Fitting an antibody to the DUF3791 domain-containing protein from Phocaeicola

This site poses a problem of mixed chemistry. The target's helices and loops present nonpolar and aromatic groups (P45, V49, F53, Y57, L65) among acids (D48, E60, D61, E68), and a binder must cover the former without stranding the latter away from water. Every structure and binding outcome here is computed, not measured.

Target: MDMSFEQLNFVVYCIGSVADALKMNARKVHQLLKTSGILNNYIIPSYDVLHTFSKEYLVEDVVSLMKEKGVLP

Starting antibody Fv: VH: DVQLQESGPSLVKPSQTLSLTCSVTGDSISRNPWSWIRKFPGNRLEYMGYVSHDGETYYNPSLKSRISITRDTSKNQYYLDLNSVTTEDTATYYCANVFRDYWGQGTLVTVSA VL: DIVLTQSPATLSVTPGNSVSLSCRASQSVGMLLHWYQQKSHESPRLLIKYAIFRMSGIPSRFRGRGRGTRFRLSINSVETEDFGMYFCQQFYSKSFTFGGGTKLEIK

Computed backbone of the complex, before any changes:
């Protein structure tokens, strides 16, 4: 999937923010988001919406989805 | 835990400005986007716009020349102003956070001469 | 603007039977679609976010599916409390357009 520059920057921001919050390696977080479909079906296409969230709110939403998909306990 | 409450007039005359307040308790309006949505007679919903965590706004293009959404973070309130109303603006108005499923109970505003 | 078309406009069903409600987008919205229930004299209630993620407290008989332009909300074994209006809403564009709704009523 091709991404705009803004989408790519946002992806990096999301992965980093989630990794920091979970105290996990960023590469591992990237893998989990990719395999769960959250990265390609939610994060990348939702730039216009998700940038309206504060960092804390965004992390809460992404972590919630990761738990629903079973990639976090 | 989180509560939203709309307040404002229930009757507005045509050509006037409809002004509503949403009071939020249990969450800070500076942390996430907050929306205005209205329901017309006949059960049709229209998304009106939002104010984001950093104060950025978005307005439905059909309303853009008439709508203003503002906030007061010290009162934990945000506001709707809709200018130059007509009878077609008669609706139940909701404040909401549509991502967390927080909704006010709605306030019916009738536009009538 | 993205138009969401819900069908049917009204769906009559006997409790215990299953139904499927349709929402079609005029252009792809990926999975950025929510489903709401609204009963008479109540505020909308979010059932399914992002096409497939059931909200906490929503019964498992509600299931969302779809991607792109075609989405469905299934209700298996409809209960009497399920009657009311159902709306889809897209989040792909900032317009956050709602569909016109489907009324679910007792047959």
């Amino acid at each position: 999937m091709d991404m705009s520059f803004e989408q790519l920057n946002f992806v990096v921001y999301c992965i980093g923010s989630v990794a920091d919050a979970l105290k996990m390696n960023a590469r591992k977080v990237h893998q989990l988001l990719k395999t769960s479909g959250i990265l390609n079906n939610y994060i990348i296409p939702s730039y216009d919406v998700l940038h309206t969230f504060s960092k804390e709110y965004l992390v809460e939403d992404v972590v919630s989805l990761m738990k629903e998909k079973g990639v976090l306990p | 835990d989180v509560q939203l409450q709309e307040s404002g007039p229930s009757l507005v005359k045509p050509s006037q400005t409809l002004s509503l307040t949403c009071s939020v308790t249990g969450d800070s309006i500076s942390r996430n986007p907050w929306s205005w949505i209205r329901k017309f007679p006949g059960n049709r919903l229209e998304y009106m716009g939002y104010v984001s965590h950093d104060g950025e706004t978005y307005y439905n293009p059909s309303l853009k020349s008439r709508i203003s959404i503002t906030r007061d973070t010290s009162k934990n309130q945000y506001y709707l102003d809709l200018n130059s109303v007509t009878t077609e603006d008669t609706a139940t108005y909701y404040c909401a956070n549509v991502f967390r499923d927080y909704w006010g109970q709605g306030t019916l505003v009738t536009v009538s001469a | 603007d993205i138009v969401l078309t819900q069908s049917p406009a009204t769906l009559s069903v006997t409790p215990g039977n299953s139904v499927s409600l349709s929402c079609r987008a005029s252009q792809s919205v990926g999975m950025l679609l929510h489903w709401y229930q609204q009963k008479s004299h109540e505020s909308p209630r979010l059932l399914i976010k992002y096409a497939i993620f059931r909200m906490s407290g929503i019964p498992s008989r509600f299931r969302g599916r779809g991607r792109g332009t075609r989405f469905r909300l299934s209700i298996n074994s409809v209960e009497t409390e399920d009657f009311g209006m159902y709306f889809c809403q897209q989040f792909y564009s900032k317009s956050f357009t709602f569909g016109g709704g489907t009324k679910l009523e007792i047959k």

Numbering runs sequentially along each chain, not by an antibody scheme. Each trial modifies the template, the best design so far.

Problem 1. Light-chain L32 rests against target P45 and S46, and light-chain K49 pairs with target D61. Hypothetically, would L32I/K49E make binding worse or better?

Solution. Worse, by prediction, and no reliable pose emerges. Glutamate may repel target D61, though the isoleucine could also be responsible.

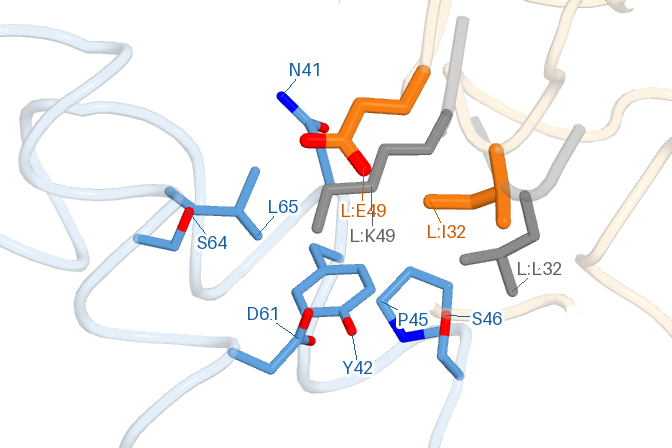
Light-chain L32I/K49E near target P45, S46 and D61, with old side chains gray, new ones orange and target residues blue. Dashes in these pictures mark polar contacts in a single prediction; the text follows the consensus of the predictions, so the two can differ.

Problem 2. Heavy-chain N32 leans on target Y57, and light-chain Y92 grazes target P45. Tell me if N32G/Y92R compromises predicted binding.

Solution. It doesn't; it strengthens it, and both carry forward. The new residues make little contact, but heavy-chain D27 gains a hydrogen bond to target Y57 while some others disappear. Glycine may let CDR-H1 settle differently.

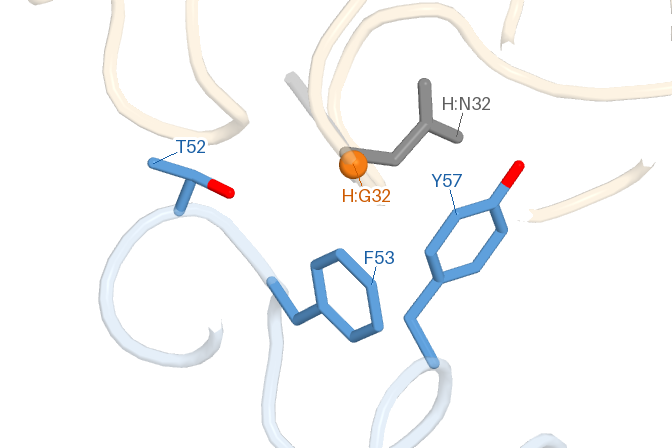
Heavy-chain N32G with target T52, F53 and Y57.

Problem 3. Heavy-chain R31 hydrogen-bonds through its backbone to target S54, lies against Y57 and pairs with E60. Is R31K a poorer predicted binder than the template?

Solution. No, an equivalent one, so R31 stays. Lysine keeps the backbone bonds and pairs with target E56 instead, suggesting that the E60 bridge is replaceable.

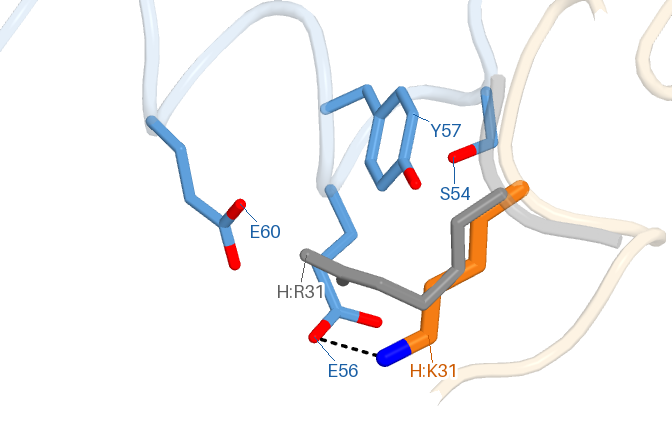
Heavy-chain R31K with target S54, E56, Y57 and E60.

Problem 4. Heavy-chain G32 brushes target T52, F53 and Y57, and light-chain F91 brushes target V49. Give me a call on G32W/F91L: keep, cut, or indifferent?

Solution. Cut; predicted binding worsens sharply, with no dependable pose. Tryptophan probably overfills the space around glycine, although the leucine is not tested alone.

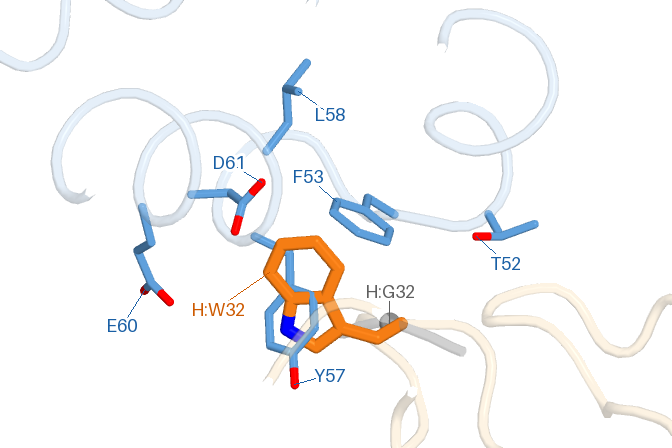
Heavy-chain G32W, overlaid on the template's pose, near target T52, F53 and Y57.

Problem 5. Heavy-chain G32 has only glancing contacts, while light-chain F53 lies against target I38, L65 and K69. Is G32N/F53Y predicted to be the better binder?

Solution. No, predicted worse. Tyrosine hydrogen-bonds to target K69 but leaves I38 and L65. Asparagine returns to target Y57, and heavy-chain D27 loses its bond there. Either change could cost.

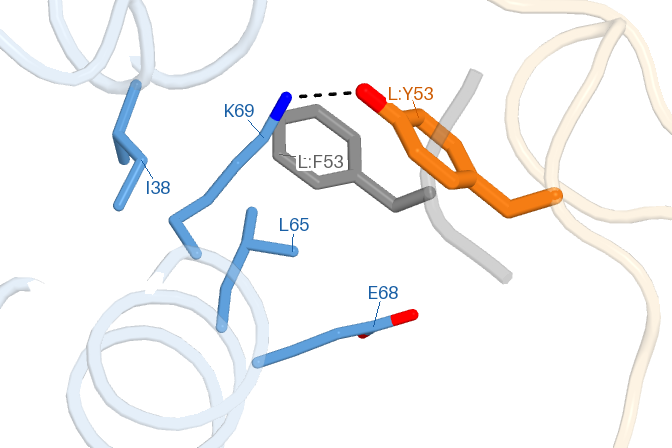
Light-chain F53Y with target I38, L65, E68 and K69.

Problem 6. Heavy-chain R31 engages target S54, Y57 and E60, and G32 skims the surface beside it. Hypothetically, would R31W/G32H make binding worse or better?

Solution. Far worse in the model, which finds no convincing pose. Two adjacent rings may crowd a loop whose backbone approaches the target closely.

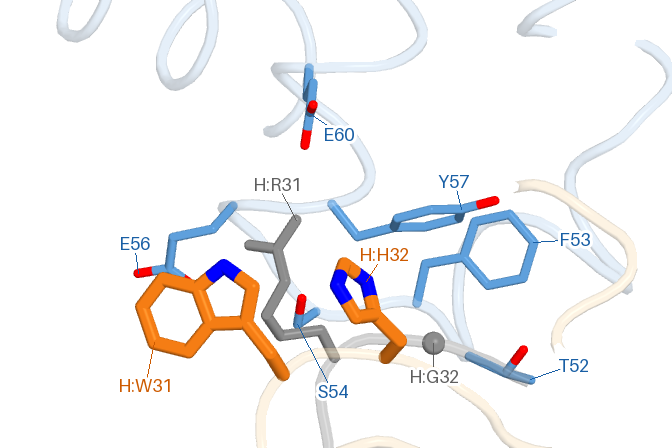
Heavy-chain R31W/G32H near target F53, S54, Y57 and E60.

Problem 7. Heavy-chain H53 covers target T52, F53 and S54 and hydrogen-bonds to the H51 and T52 backbones. Heavy-chain V98 has no lasting contact. Tell me if H53Y/V98I compromises predicted binding.

Solution. It doesn't; binding improves, and both join the template. Tyrosine gives up the target H51 bond but keeps the rest, while isoleucine stays clear of the target. The larger ring may fit better, or isoleucine may support CDR-H3.

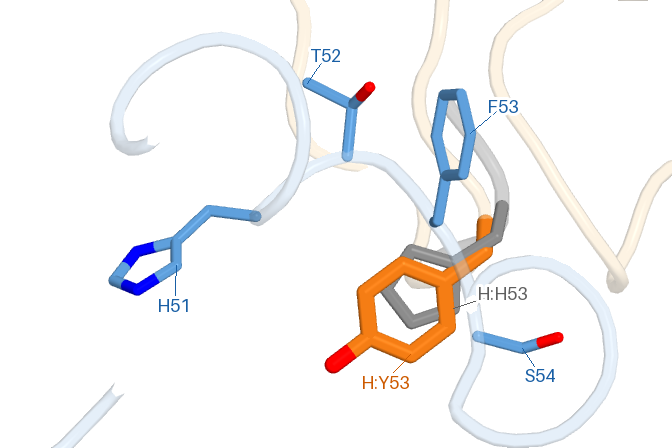
Heavy-chain H53Y with target H51, T52, F53 and S54.

Problem 8. Heavy-chain G32 lightly meets target T52, F53 and Y57, and heavy-chain T57 makes no steady contact. Is G32N/T57P a poorer predicted binder?

Solution. Yes, poorer. Despite new contacts at target T52, heavy-chain R31 loses a backbone bond to S54, and D27 again loses Y57. That recurring loss suggests asparagine shifts CDR-H1, though proline may contribute.

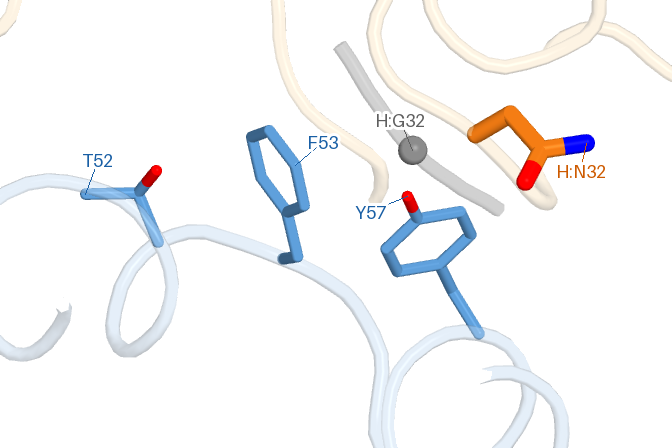
Heavy-chain G32N with target T52, F53 and Y57.

Problem 9. Light-chain F53, in CDR-L2, sits against target L65, E68 and K69. Your call on F53R: keep, cut, or indifferent?

Solution. Keep; predicted binding improves. Arginine still touches target L65 and adds a salt bridge to E68. Its hydrocarbon stem and charged tip plausibly suit this mixed patch.

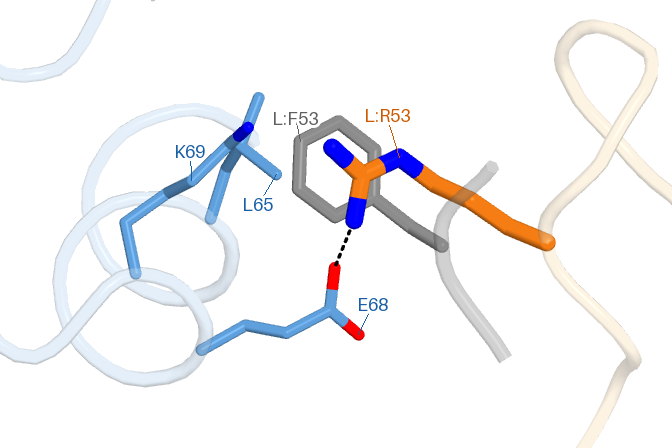
Light-chain F53R with target L65, E68 and K69.

Problem 10. Light-chain M31 now lacks a steady contact, and light-chain K94 rests on target D48. Is M31E/K94S predicted to be the better binder?

Solution. Yes, predicted better, and both are retained. Serine hydrogen-bonds to target D48 through backbone and side chain, while glutamate makes no lasting contact. A short donor may fit this acid better than lysine, though neither substitution is isolated.

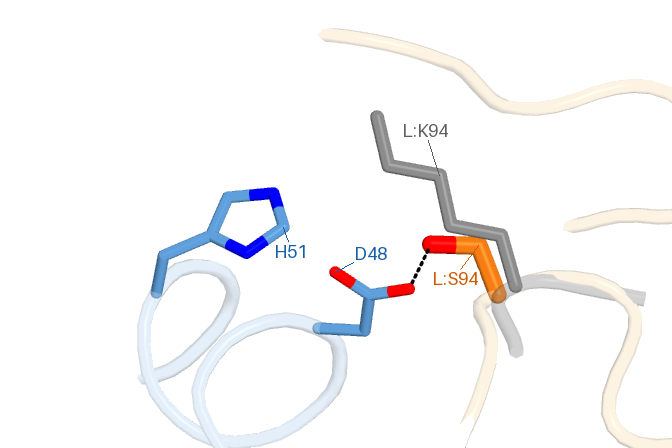
Light-chain K94S with target D48 and H51.

Problem 11. Light-chain R53 forms a salt bridge with target E68. Hypothetically, would R53F make binding worse or better?

Solution. Worse, as modelled, so arginine stays. Phenylalanine lies against target K69 and cannot pair with E68, supporting the value of positive charge here.

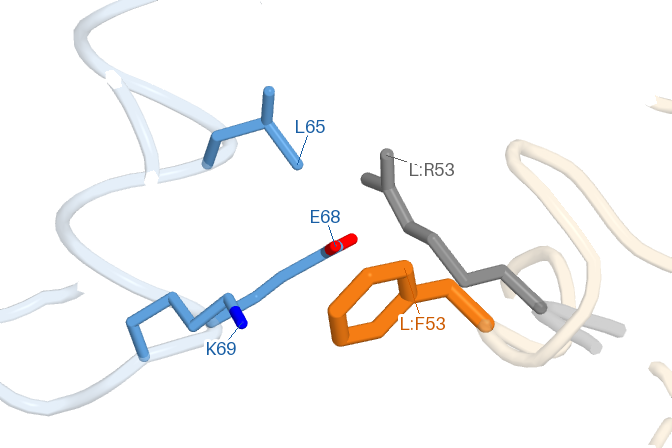
Light-chain R53F with target L65, E68 and K69.

Problem 12. In heavy-chain CDR-H3, F99 covers target V49 and F53, while R100 rests on Y57, hydrogen-bonds to its backbone and pairs with E60 and D61. Tell me if F99L/R100M compromises predicted binding.

Solution. Yes, severely. Leucine retains only target F53, methionine holds nothing steadily, and heavy-chain D27 and N97 lose their bonds to Y57. Removing the acids' partner probably hurts, perhaps compounded by losing the ring.

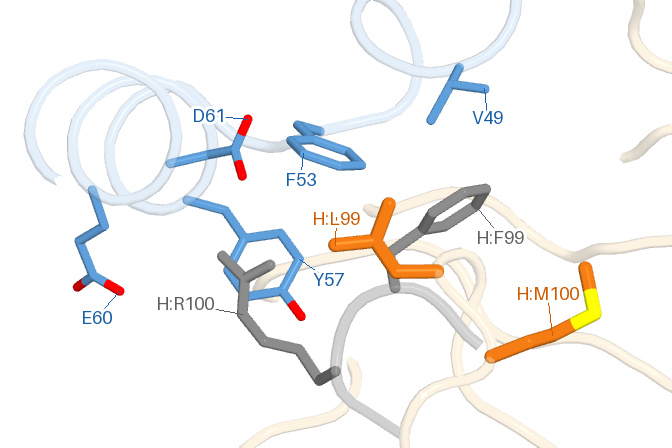
Heavy-chain F99L/R100M with target V49, F53, Y57, E60 and D61.

Problem 13. Heavy-chain P33 nestles against target T52 and F53, and heavy-chain R100 engages Y57, E60 and D61. Is P33S/R100Q a poorer predicted binder?

Solution. Yes, much poorer. Serine only grazes target T52, and glutamine touches Y57 without either salt bridge. Both neutral replacements for R100 accompany large losses, implicating its charge, though each comes with another substitution.

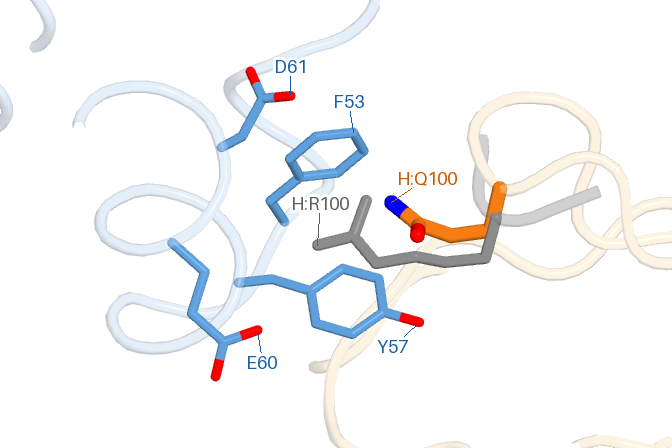
Heavy-chain R100Q with target F53, Y57, E60 and D61.

Problem 14. Light-chain F91 now presses on target V49, and light-chain S93 brushes target D48. Keep, cut, or indifferent on F91S/S93V?

Solution. Keep both; predicted binding improves. Serine merely skims target V49, and valine skims D48. The contacts do not explain the gain.

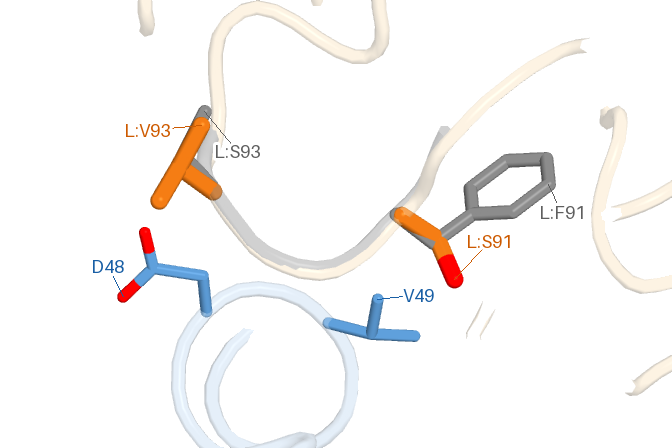
Light-chain F91S/S93V with target D48 and V49.

Problem 15. Light-chain R53 touches target L65 and pairs with E68, while light-chain F96 covers target V49. Is R53S/F96L predicted to be the better binder?

Solution. No, predicted worse, even though light-chain K49 takes over the E68 bridge. Serine has no steady contact and leucine scarcely reaches target V49, so both may be too short.

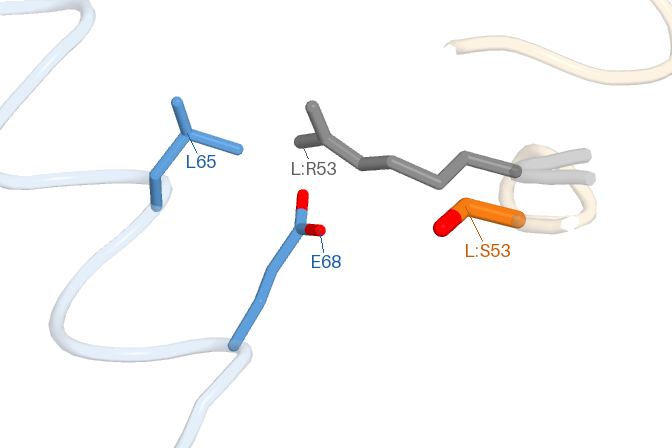
Light-chain R53S with target L65 and E68.

Problem 16. Light-chain L32 lies on target P45 and S46, and light-chain S94 hydrogen-bonds to target D48. Hypothetically, would L32D/S94L make binding worse or better?

Solution. Much worse, by prediction. Both new residues make only faint contact, and the D48 bonds vanish. The pair puts charge beside a nonpolar proline and hydrocarbon beside an acid, probably mismatching both spots.

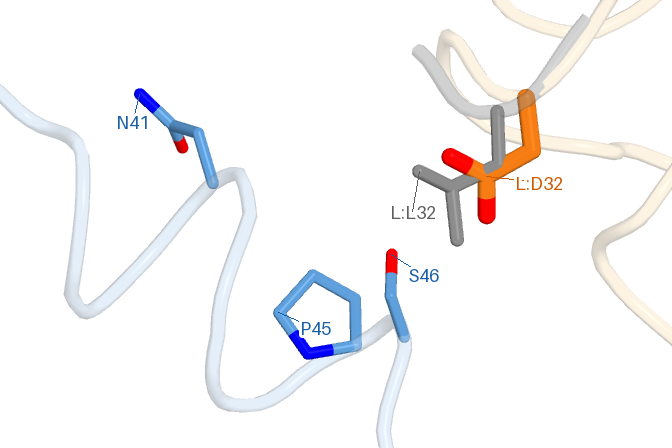
Light-chain L32D with target N41, P45 and S46.

Problem 17. Heavy-chain R31 still bonds to target S54, rests on Y57 and pairs with E60. Tell me if R31L compromises predicted binding.

Solution. No, binding is intact but no better, so the template stands. Leucine keeps the backbone bonds and lies against target E56 and Y57 without a salt bridge. Charge appears dispensable here.

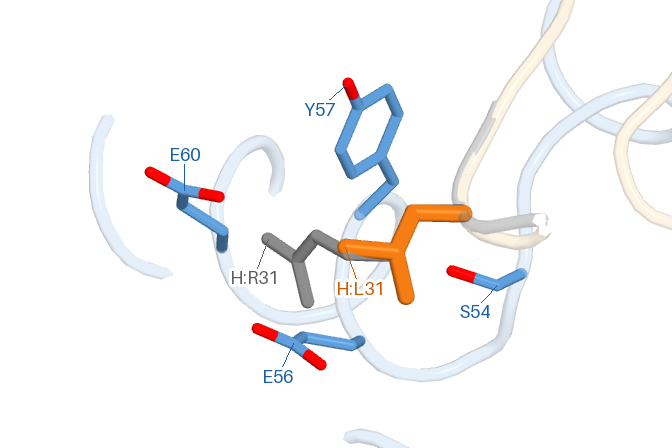
Heavy-chain R31L with target S54, E56, Y57 and E60.

The best design comes from trial 14 and carries heavy-chain N32G/H53Y/V98I and light-chain M31E/F53R/F91S/Y92R/S93V/K94S. It is predicted to bind far better than the start, with a confidently modelled interface.

Final design: VH: DVQLQESGPSLVKPSQTLSLTCSVTGDSISRGPWSWIRKFPGNRLEYMGYVSYDGETYYNPSLKSRISITRDTSKNQYYLDLNSVTTEDTATYYCANIFRDYWGQGTLVTVSA VL: DIVLTQSPATLSVTPGNSVSLSCRASQSVGELLHWYQQKSHESPRLLIKYAIRRMSGIPSRFRGRGRGTRFRLSINSVETEDFGMYFCQQSRVSSFTFGGGTKLEIK

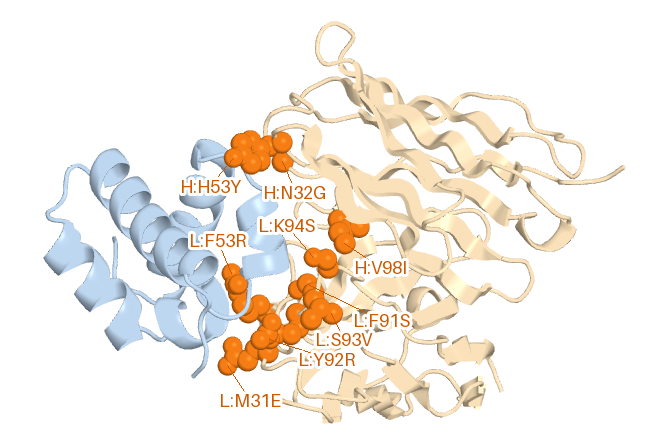
The final complex, with target pale blue, binder pale orange and side chains that differ from the start as orange spheres.

The predictions favor arginine at heavy-chain 100, facing target Y57, E60 and D61, and at light-chain 53, facing E68. They favor a small hydrogen-bond donor at light-chain 94 for target D48, and nonpolar cover from heavy-chain P33, Y53 and F99 and light-chain L32 and F96 over the stretch from target P45 to S54. Heavy-chain 31 bonds through its backbone and accepts arginine, lysine or leucine, while heavy-chain 32 fares best as glycine.

The predictions disfavor bulk at heavy-chain 32, neutral residues at either arginine site, and acids at light-chain 32 or 49. Most of these preferences are inferred from paired substitutions; only light-chain R53 and the tolerance of heavy-chain 31 are tested alone.